Designing a minibinder against the HPr-like protein Crh

The surface that this binder covers on the HPr-like protein Crh, from Planctomycetota, is a mostly helical patch of methionines, an isoleucine and an alanine, bordered by polar and charged residues. The binder is a helical miniprotein of 93 residues. All structures and binding effects described here are computational predictions, with no experimental measurements behind them.

Target sequence: MTQSSSSISSTSGDDDPVDTDAARAETVAVVCNRLGMHARPAMSFVDTASQYVSDIHVIKKEQKVDAKSIMQLMMLAATQGTELRIVAEGSDAQAAVEALKSLVDRGFDE

Starting binder: SAAAEQAWFEVLKGQIYMQDNADEIFRFLELLVLDAQASGPAERRMKYRVLKRLLRMFGVETTDENLPALFTDERLKRALRRRIREWLRRKAQ

In silico complex, binder last:
Amino acid sequence: MTQSSSSISSTSGDDDPVDTDAARAETVAVVCNRLGMHARPAMSFVDTASQYVSDIHVIKKEQKVDAKSIMQLMMLAATQGTELRIVAEGSDAQAAVEALKSLVDRGFDE
Amino acid sequence: SAAAEQAWFEVLKGQIYMQDNADEIFRFLELLVLDAQASGPAERRMKYRVLKRLLRMFGVETTDENLPALFTDERLKRALRRRIREWLRRKAQ
């Protein structure tokens, strides 16, 4: 009895349930507040990002940081006018990028 | 390296000086501790050195072993918040 169907365990990714492309989202937001992403905005960003299970990254030009790391966000030095790409991968990726874009668009409520 | 460590200290110190709310300063420090705890051993030791320097601004001395308790033990949290409020009052003078 070959009930384990060895062909099911040796997939080439065509029907693999681990296809992560369906759980990826990204957006672009421009920093609009005068002081940019200083400590208070960065804390709000981290707190918001941390509500989602997705892996979330922020990209400024070629610099990529973990959206859930306050240290990395502070070192990004995002100033007024900076374009940020926000990329999320996970089950709540779309909601995560929408929430973070909204926060940036509101100038971090400052 | 010592130069990178000093640069991080200066950036974080500057961010603290921009703030005028003790609870926000406390939360900022708390997030820095969480970041350090998520780091590998060498990077965590460096981040803890920077954190201890920042805490000395508020008159707080601690060790690597006791540092997290400032953010988990309710008595220590209240004491740290009080020190931050005192620091803010002196800065405003």

At the start, the binder's first helix lies against target His38, Ala39, Met71, Met74 and Met75. Its second helix covers target Met43 and Ile70 and makes polar contacts with Arg40, Asp47 and Ser69, while its third reaches target Met71. Each round makes one mutation in the current lead, meaning the best design so far, and is judged against it.

Round 1 puts tyrosine in place of Glu24, in the binder's second helix, and is predicted to weaken binding. The glutamate forms a salt bridge with target Arg40. Tyrosine still rests against that arginine and also reaches target Met43, but it carries no charge, and the extra contact probably fails to repay the lost ion pair.

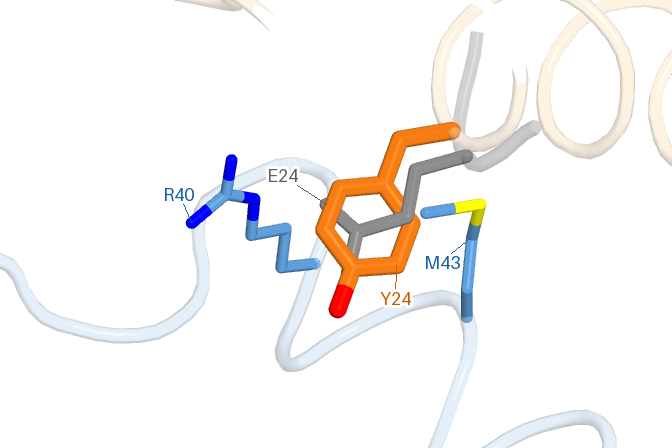
Tyrosine in place of binder Glu24 beside target Arg40 and Met43, with the old side chain gray, the new one orange and target residues blue. Only one of the repeated predictions is pictured each time, with dashes for its possible hydrogen bonds; a bond that most other predictions lack is treated as absent in the text.

Round 2 tries aspartate in place of Glu24, for a large predicted gain. Aspartate keeps the salt bridge to target Arg40, and its packing shifts from that arginine to target Met43. Being one carbon shorter than glutamate, it may hold the charge in position with less flexibility to give up on binding. This design becomes the current lead.

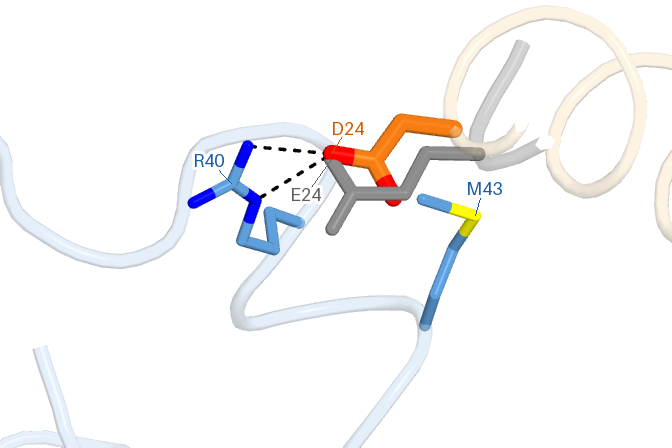
Aspartate in place of binder Glu24, with target Arg40 and Met43.

In round 3, tryptophan in place of Phe28 in the binder's second helix is predicted to diminish binding sharply. The phenylalanine sits in the middle of the nonpolar patch, among target Ala39, Met43, Ile70 and Met74. Tryptophan touches the same residues, so the contacts alone do not explain the loss. Its larger double ring may fit the space poorly.

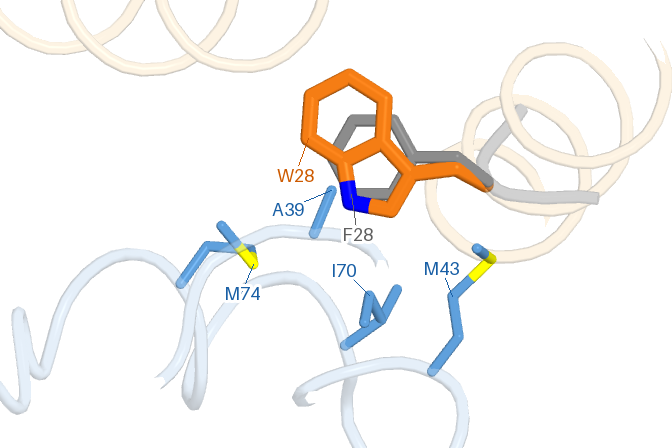
Tryptophan in place of binder Phe28, with target Ala39, Met43, Ile70 and Met74.

Round 4 puts leucine in place of Trp8, in the binder's first helix, and is predicted to boost binding. Both side chains lie against target Met71 and Met75, and binder Asp35 now meets Met71 as well. A smaller nonpolar group plausibly lets the binder settle more closely around these flexible methionines. The current lead now carries Leu8 and Asp24.

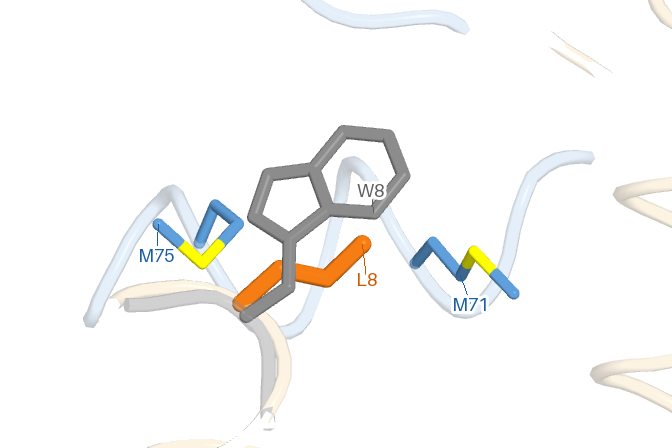
Leucine in place of binder Trp8, with target Met71 and Met75.

Round 5, leucine in place of binder Phe28, brings a large predicted loss. Leucine keeps target Met43 and Met74 but no longer reaches Ala39 or Ile70. The first helix suffers too: binder Val11 parts from target Met74, and binder Gln15 and Met18 from target His38. Leucine appears too small to span the site, and underfilling it may disturb how the neighboring helix sits.

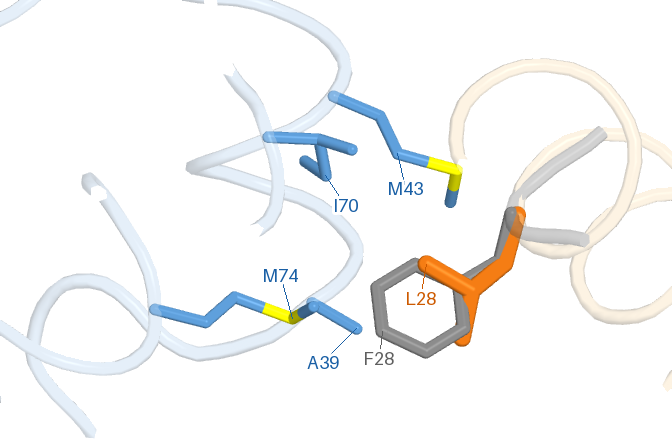
Leucine in place of binder Phe28, with target Ala39, Met43, Ile70 and Met74.

In round 6, aspartate in place of Lys47 in the binder's third helix is predicted to be harmless. Either residue touches target Met71. Since reversing the charge makes little difference, this contact probably does not depend on charge. With no gain to carry forward, the current lead keeps its lysine.

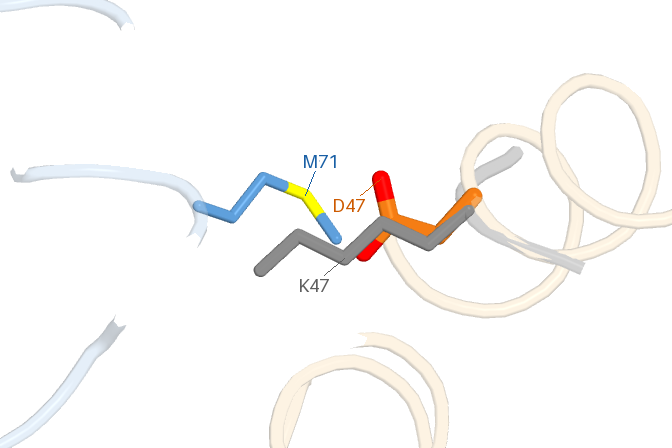
Aspartate in place of binder Lys47, with target Met71.

Round 7 places histidine in the binder's first helix in place of Gln15, and the result is expected to be a weaker binder. Glutamine lies against target His38, Ala39 and Met74 and forms a hydrogen bond with the backbone of Ala39. Histidine retains His38 and Met74 but loses Ala39, hydrogen bond included. Its rigid ring likely cannot put a polar atom where the flexible amide does.

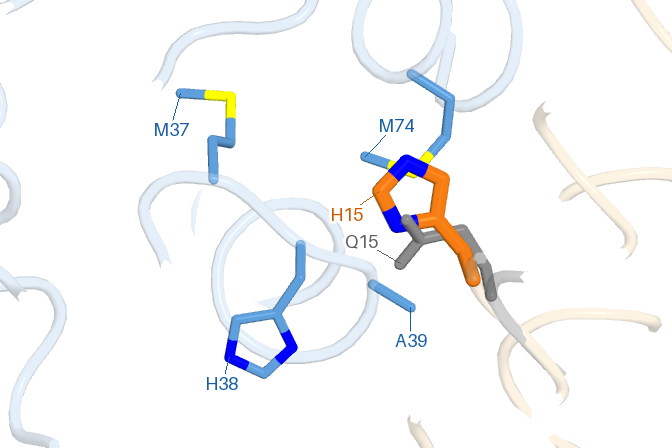
Histidine in place of binder Gln15, with target Met37, His38, Ala39 and Met74.

Round 8 tests isoleucine in place of Leu31, in the binder's second helix, and is predicted to weaken binding greatly. Both isomers contact target Met43 and Ile70, but their surroundings differ. Binder Asp24 and Arg27 lose target Met43, and Arg27 loses its salt bridge to target Asp47. New contacts from binder Leu12 to target Met71 and binder Asp35 to target Ile70 do not compensate. Isoleucine branches at the beta carbon, next to the backbone, and bulk there may shift the helix on the target.

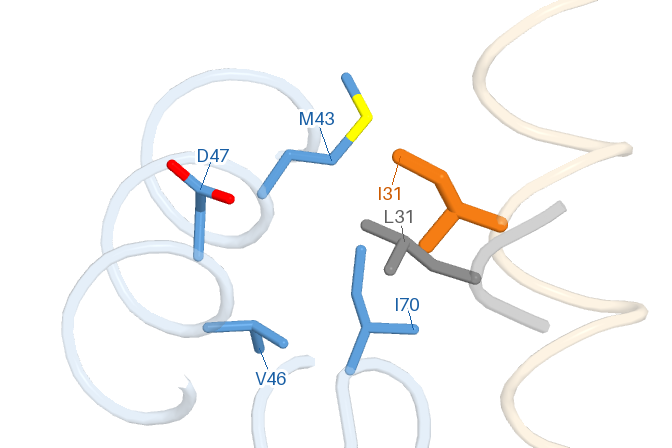
Isoleucine in place of binder Leu31, with target Met43, Val46, Asp47 and Ile70.

In round 9, histidine in place of binder Phe28 is predicted to be very harmful. The complex can no longer be modelled reliably, so there are no new contacts to compare with those of phenylalanine. A reasonable inference is that a smaller, polar ring is costly to bury among target Ala39, Met43, Ile70 and Met74, whose side chains offer little hydrogen bonding.

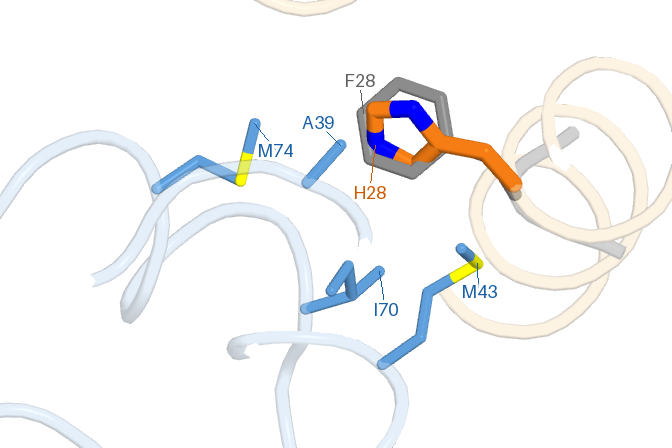
Histidine in place of binder Phe28, with target Ala39, Met43, Ile70 and Met74.

Round 10 puts tyrosine in place of binder Leu31 and leaves predicted binding about the same. Tyrosine keeps target Met43 and Ile70 and extends to hydrogen bond with target Asp47. Binder Leu12 and Leu51 gain target Met71, and binder Asp35 gains target Ile70, while binder Gln15, Asp24 and Leu32 lose their packing against target Ala39, Met43 and Ile70, respectively. These changes seem to cancel, and Leu31 stays.

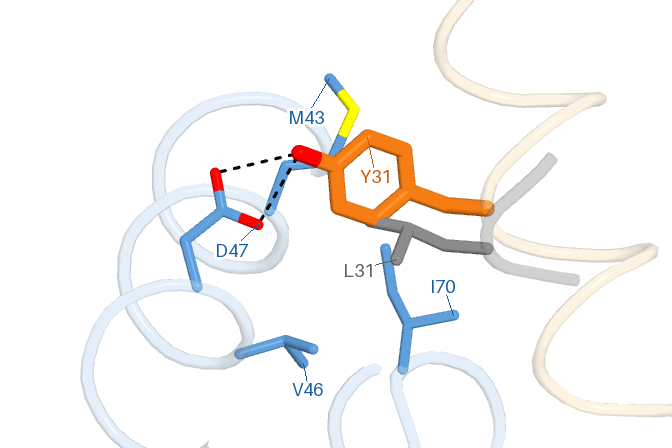
Tyrosine in place of binder Leu31, with target Met43, Val46, Asp47 and Ile70.

Round 11, aspartate in place of binder Gln15, gives a large predicted loss. Aspartate preserves the contacts with target His38, Ala39 and Met74, and even the backbone hydrogen bond, although binder Met18 loses target His38 and binder Asp24 loses target Met43. The cost may come from partly burying a charge, or from the binder shifting to accommodate a shorter side chain. Keeping a hydrogen bond does not make two residues equivalent.

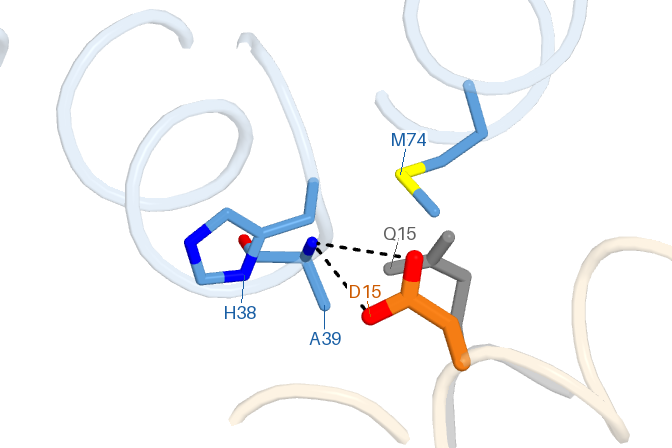
Aspartate in place of binder Gln15, with target His38, Ala39 and Met74.

In round 12, tyrosine in place of Arg27 in the binder's second helix is predicted to be neutral. Arginine lies along target Met43 and forms a salt bridge with target Asp47. Tyrosine touches both and offers Asp47 a hydrogen bond, apparently an adequate substitute. The current lead retains Arg27.

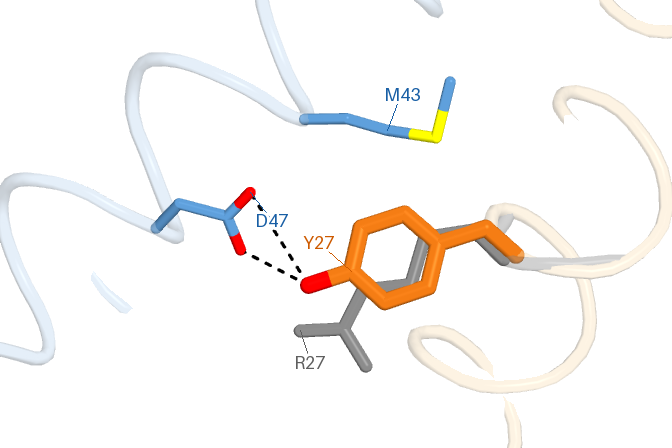
Tyrosine in place of binder Arg27, with target Met43 and Asp47.

Round 13 puts methionine in place of Leu32, also in the binder's second helix, and is predicted to strengthen binding. Like leucine, methionine contacts target Ile70 and Met71. Binder Leu12 and Leu51 now close in on target Met71, while binder Met18 leaves target His38. Removing leucine's branched end may ease the packing in this region. Met32 joins Leu8 and Asp24 in the current lead.

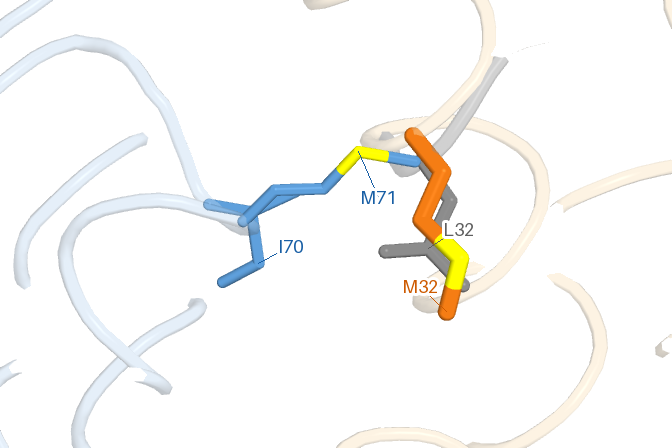
Methionine in place of binder Leu32, with target Ile70 and Met71.

In round 14, isoleucine in place of binder Phe28 is predicted to diminish binding. Isoleucine holds on to target Ala39 and Met43 but misses Ile70 and Met74, and binder Gln15 loses target His38. As with leucine here, a smaller aliphatic side chain seems able to cover only part of the surface that the phenyl ring spans.

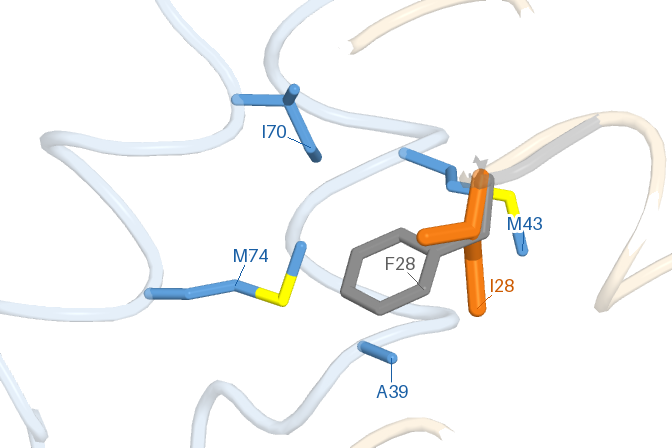
Isoleucine in place of binder Phe28, with target Ala39, Met43, Ile70 and Met74.

Round 15 tries glutamate in place of Gln19, in the loop after the binder's first helix, with essentially no predicted change. Glutamine only grazes target Ala39, whereas glutamate rests against it. A fuller contact at this edge of the interface appears to count for little, and the mutation is not kept.

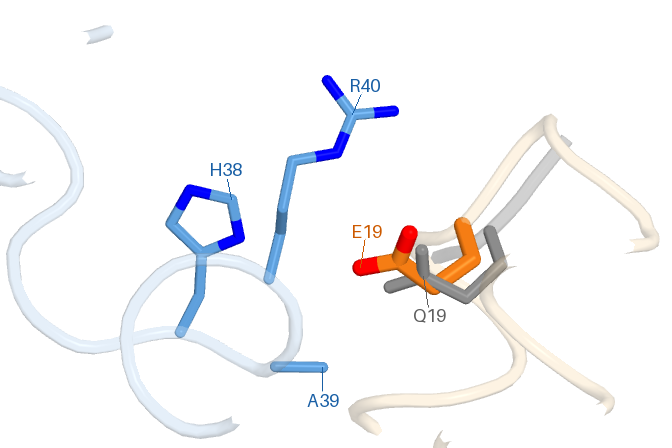
Glutamate in place of binder Gln19, with target His38, Ala39 and Arg40.

In round 16, methionine in place of binder Leu31 is predicted to be harmless. It keeps target Met43 and Ile70 and adds Val46 and Asp47, but binder Asp24 loses target Met43 and binder Met32 loses target Ile70. Longer reach at one position again seems offset by losses nearby, so the current lead is unchanged.

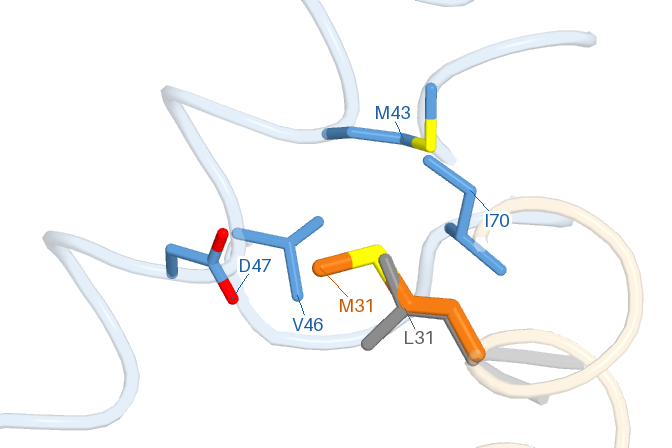
Methionine in place of binder Leu31, with target Met43, Val46, Asp47 and Ile70.

Round 17 puts serine in place of binder Met32, and the design is expected to bind about as well as the current lead. Serine still touches target Met71 but falls short of Ile70. That so small a residue suffices suggests that the predicted gain in round 13 owes more to removing leucine than to methionine's own packing. Met32 is retained.

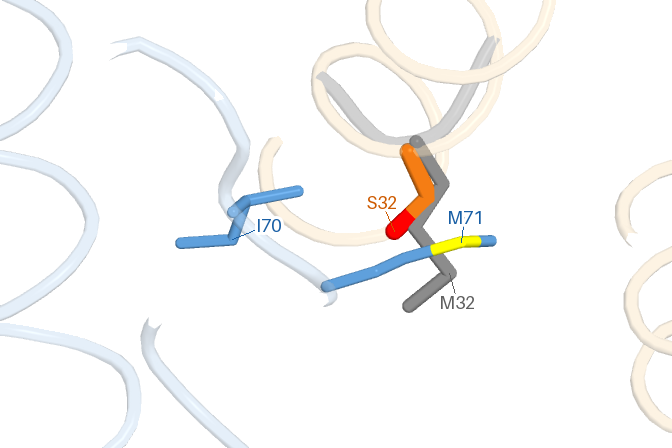
Serine in place of binder Met32, with target Ile70 and Met71.

The best design overall is the one from round 13, with leucine in place of Trp8, aspartate in place of Glu24 and methionine in place of Leu32. It is expected to be a much stronger binder than the starting design, and its interface is modelled with confidence.

Final binder: SAAAEQALFEVLKGQIYMQDNADDIFRFLELMVLDAQASGPAERRMKYRVLKRLLRMFGVETTDENLPALFTDERLKRALRRRIREWLRRKAQ

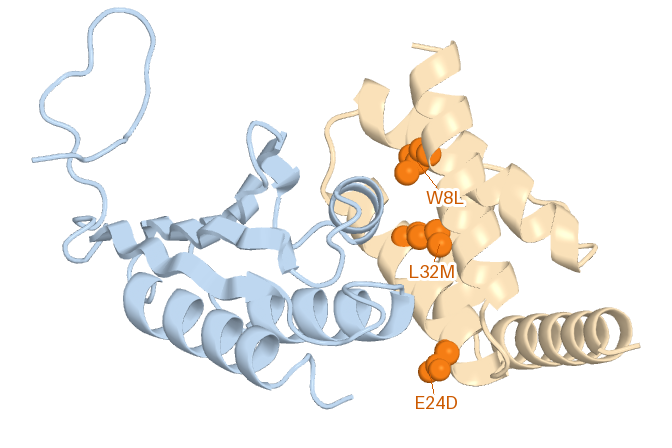
The whole final complex, with the target pale blue, the binder pale orange and the changed side chains Leu8, Asp24 and Met32 as orange spheres.

At the center of this interface, the predictions favor phenylalanine at binder position 28, spanning target Ala39, Met43, Ile70 and Met74. Larger, smaller and more polar replacements all bring predicted losses. Around it they favor glutamine at position 15, hydrogen bonded to the backbone of target Ala39, and a short acidic side chain at position 24, paired with target Arg40. Near target Met71, leucine is preferred to tryptophan at binder position 8, and methionine to leucine at position 32, where serine does about as well as methionine. Binder Asp35 also hydrogen bonds to target Ser69 and the backbone of Ile70 and Met71, though no round tests its importance.

The predictions leave more freedom elsewhere in the binder: leucine, methionine or tyrosine at position 31, arginine or tyrosine at position 27 as a partner for target Asp47, and a change of charge at position 19 or 47. They argue against replacing Phe28, against histidine or aspartate at position 15, against trading the acid at position 24 for tyrosine, and against beta-branched isoleucine at position 31.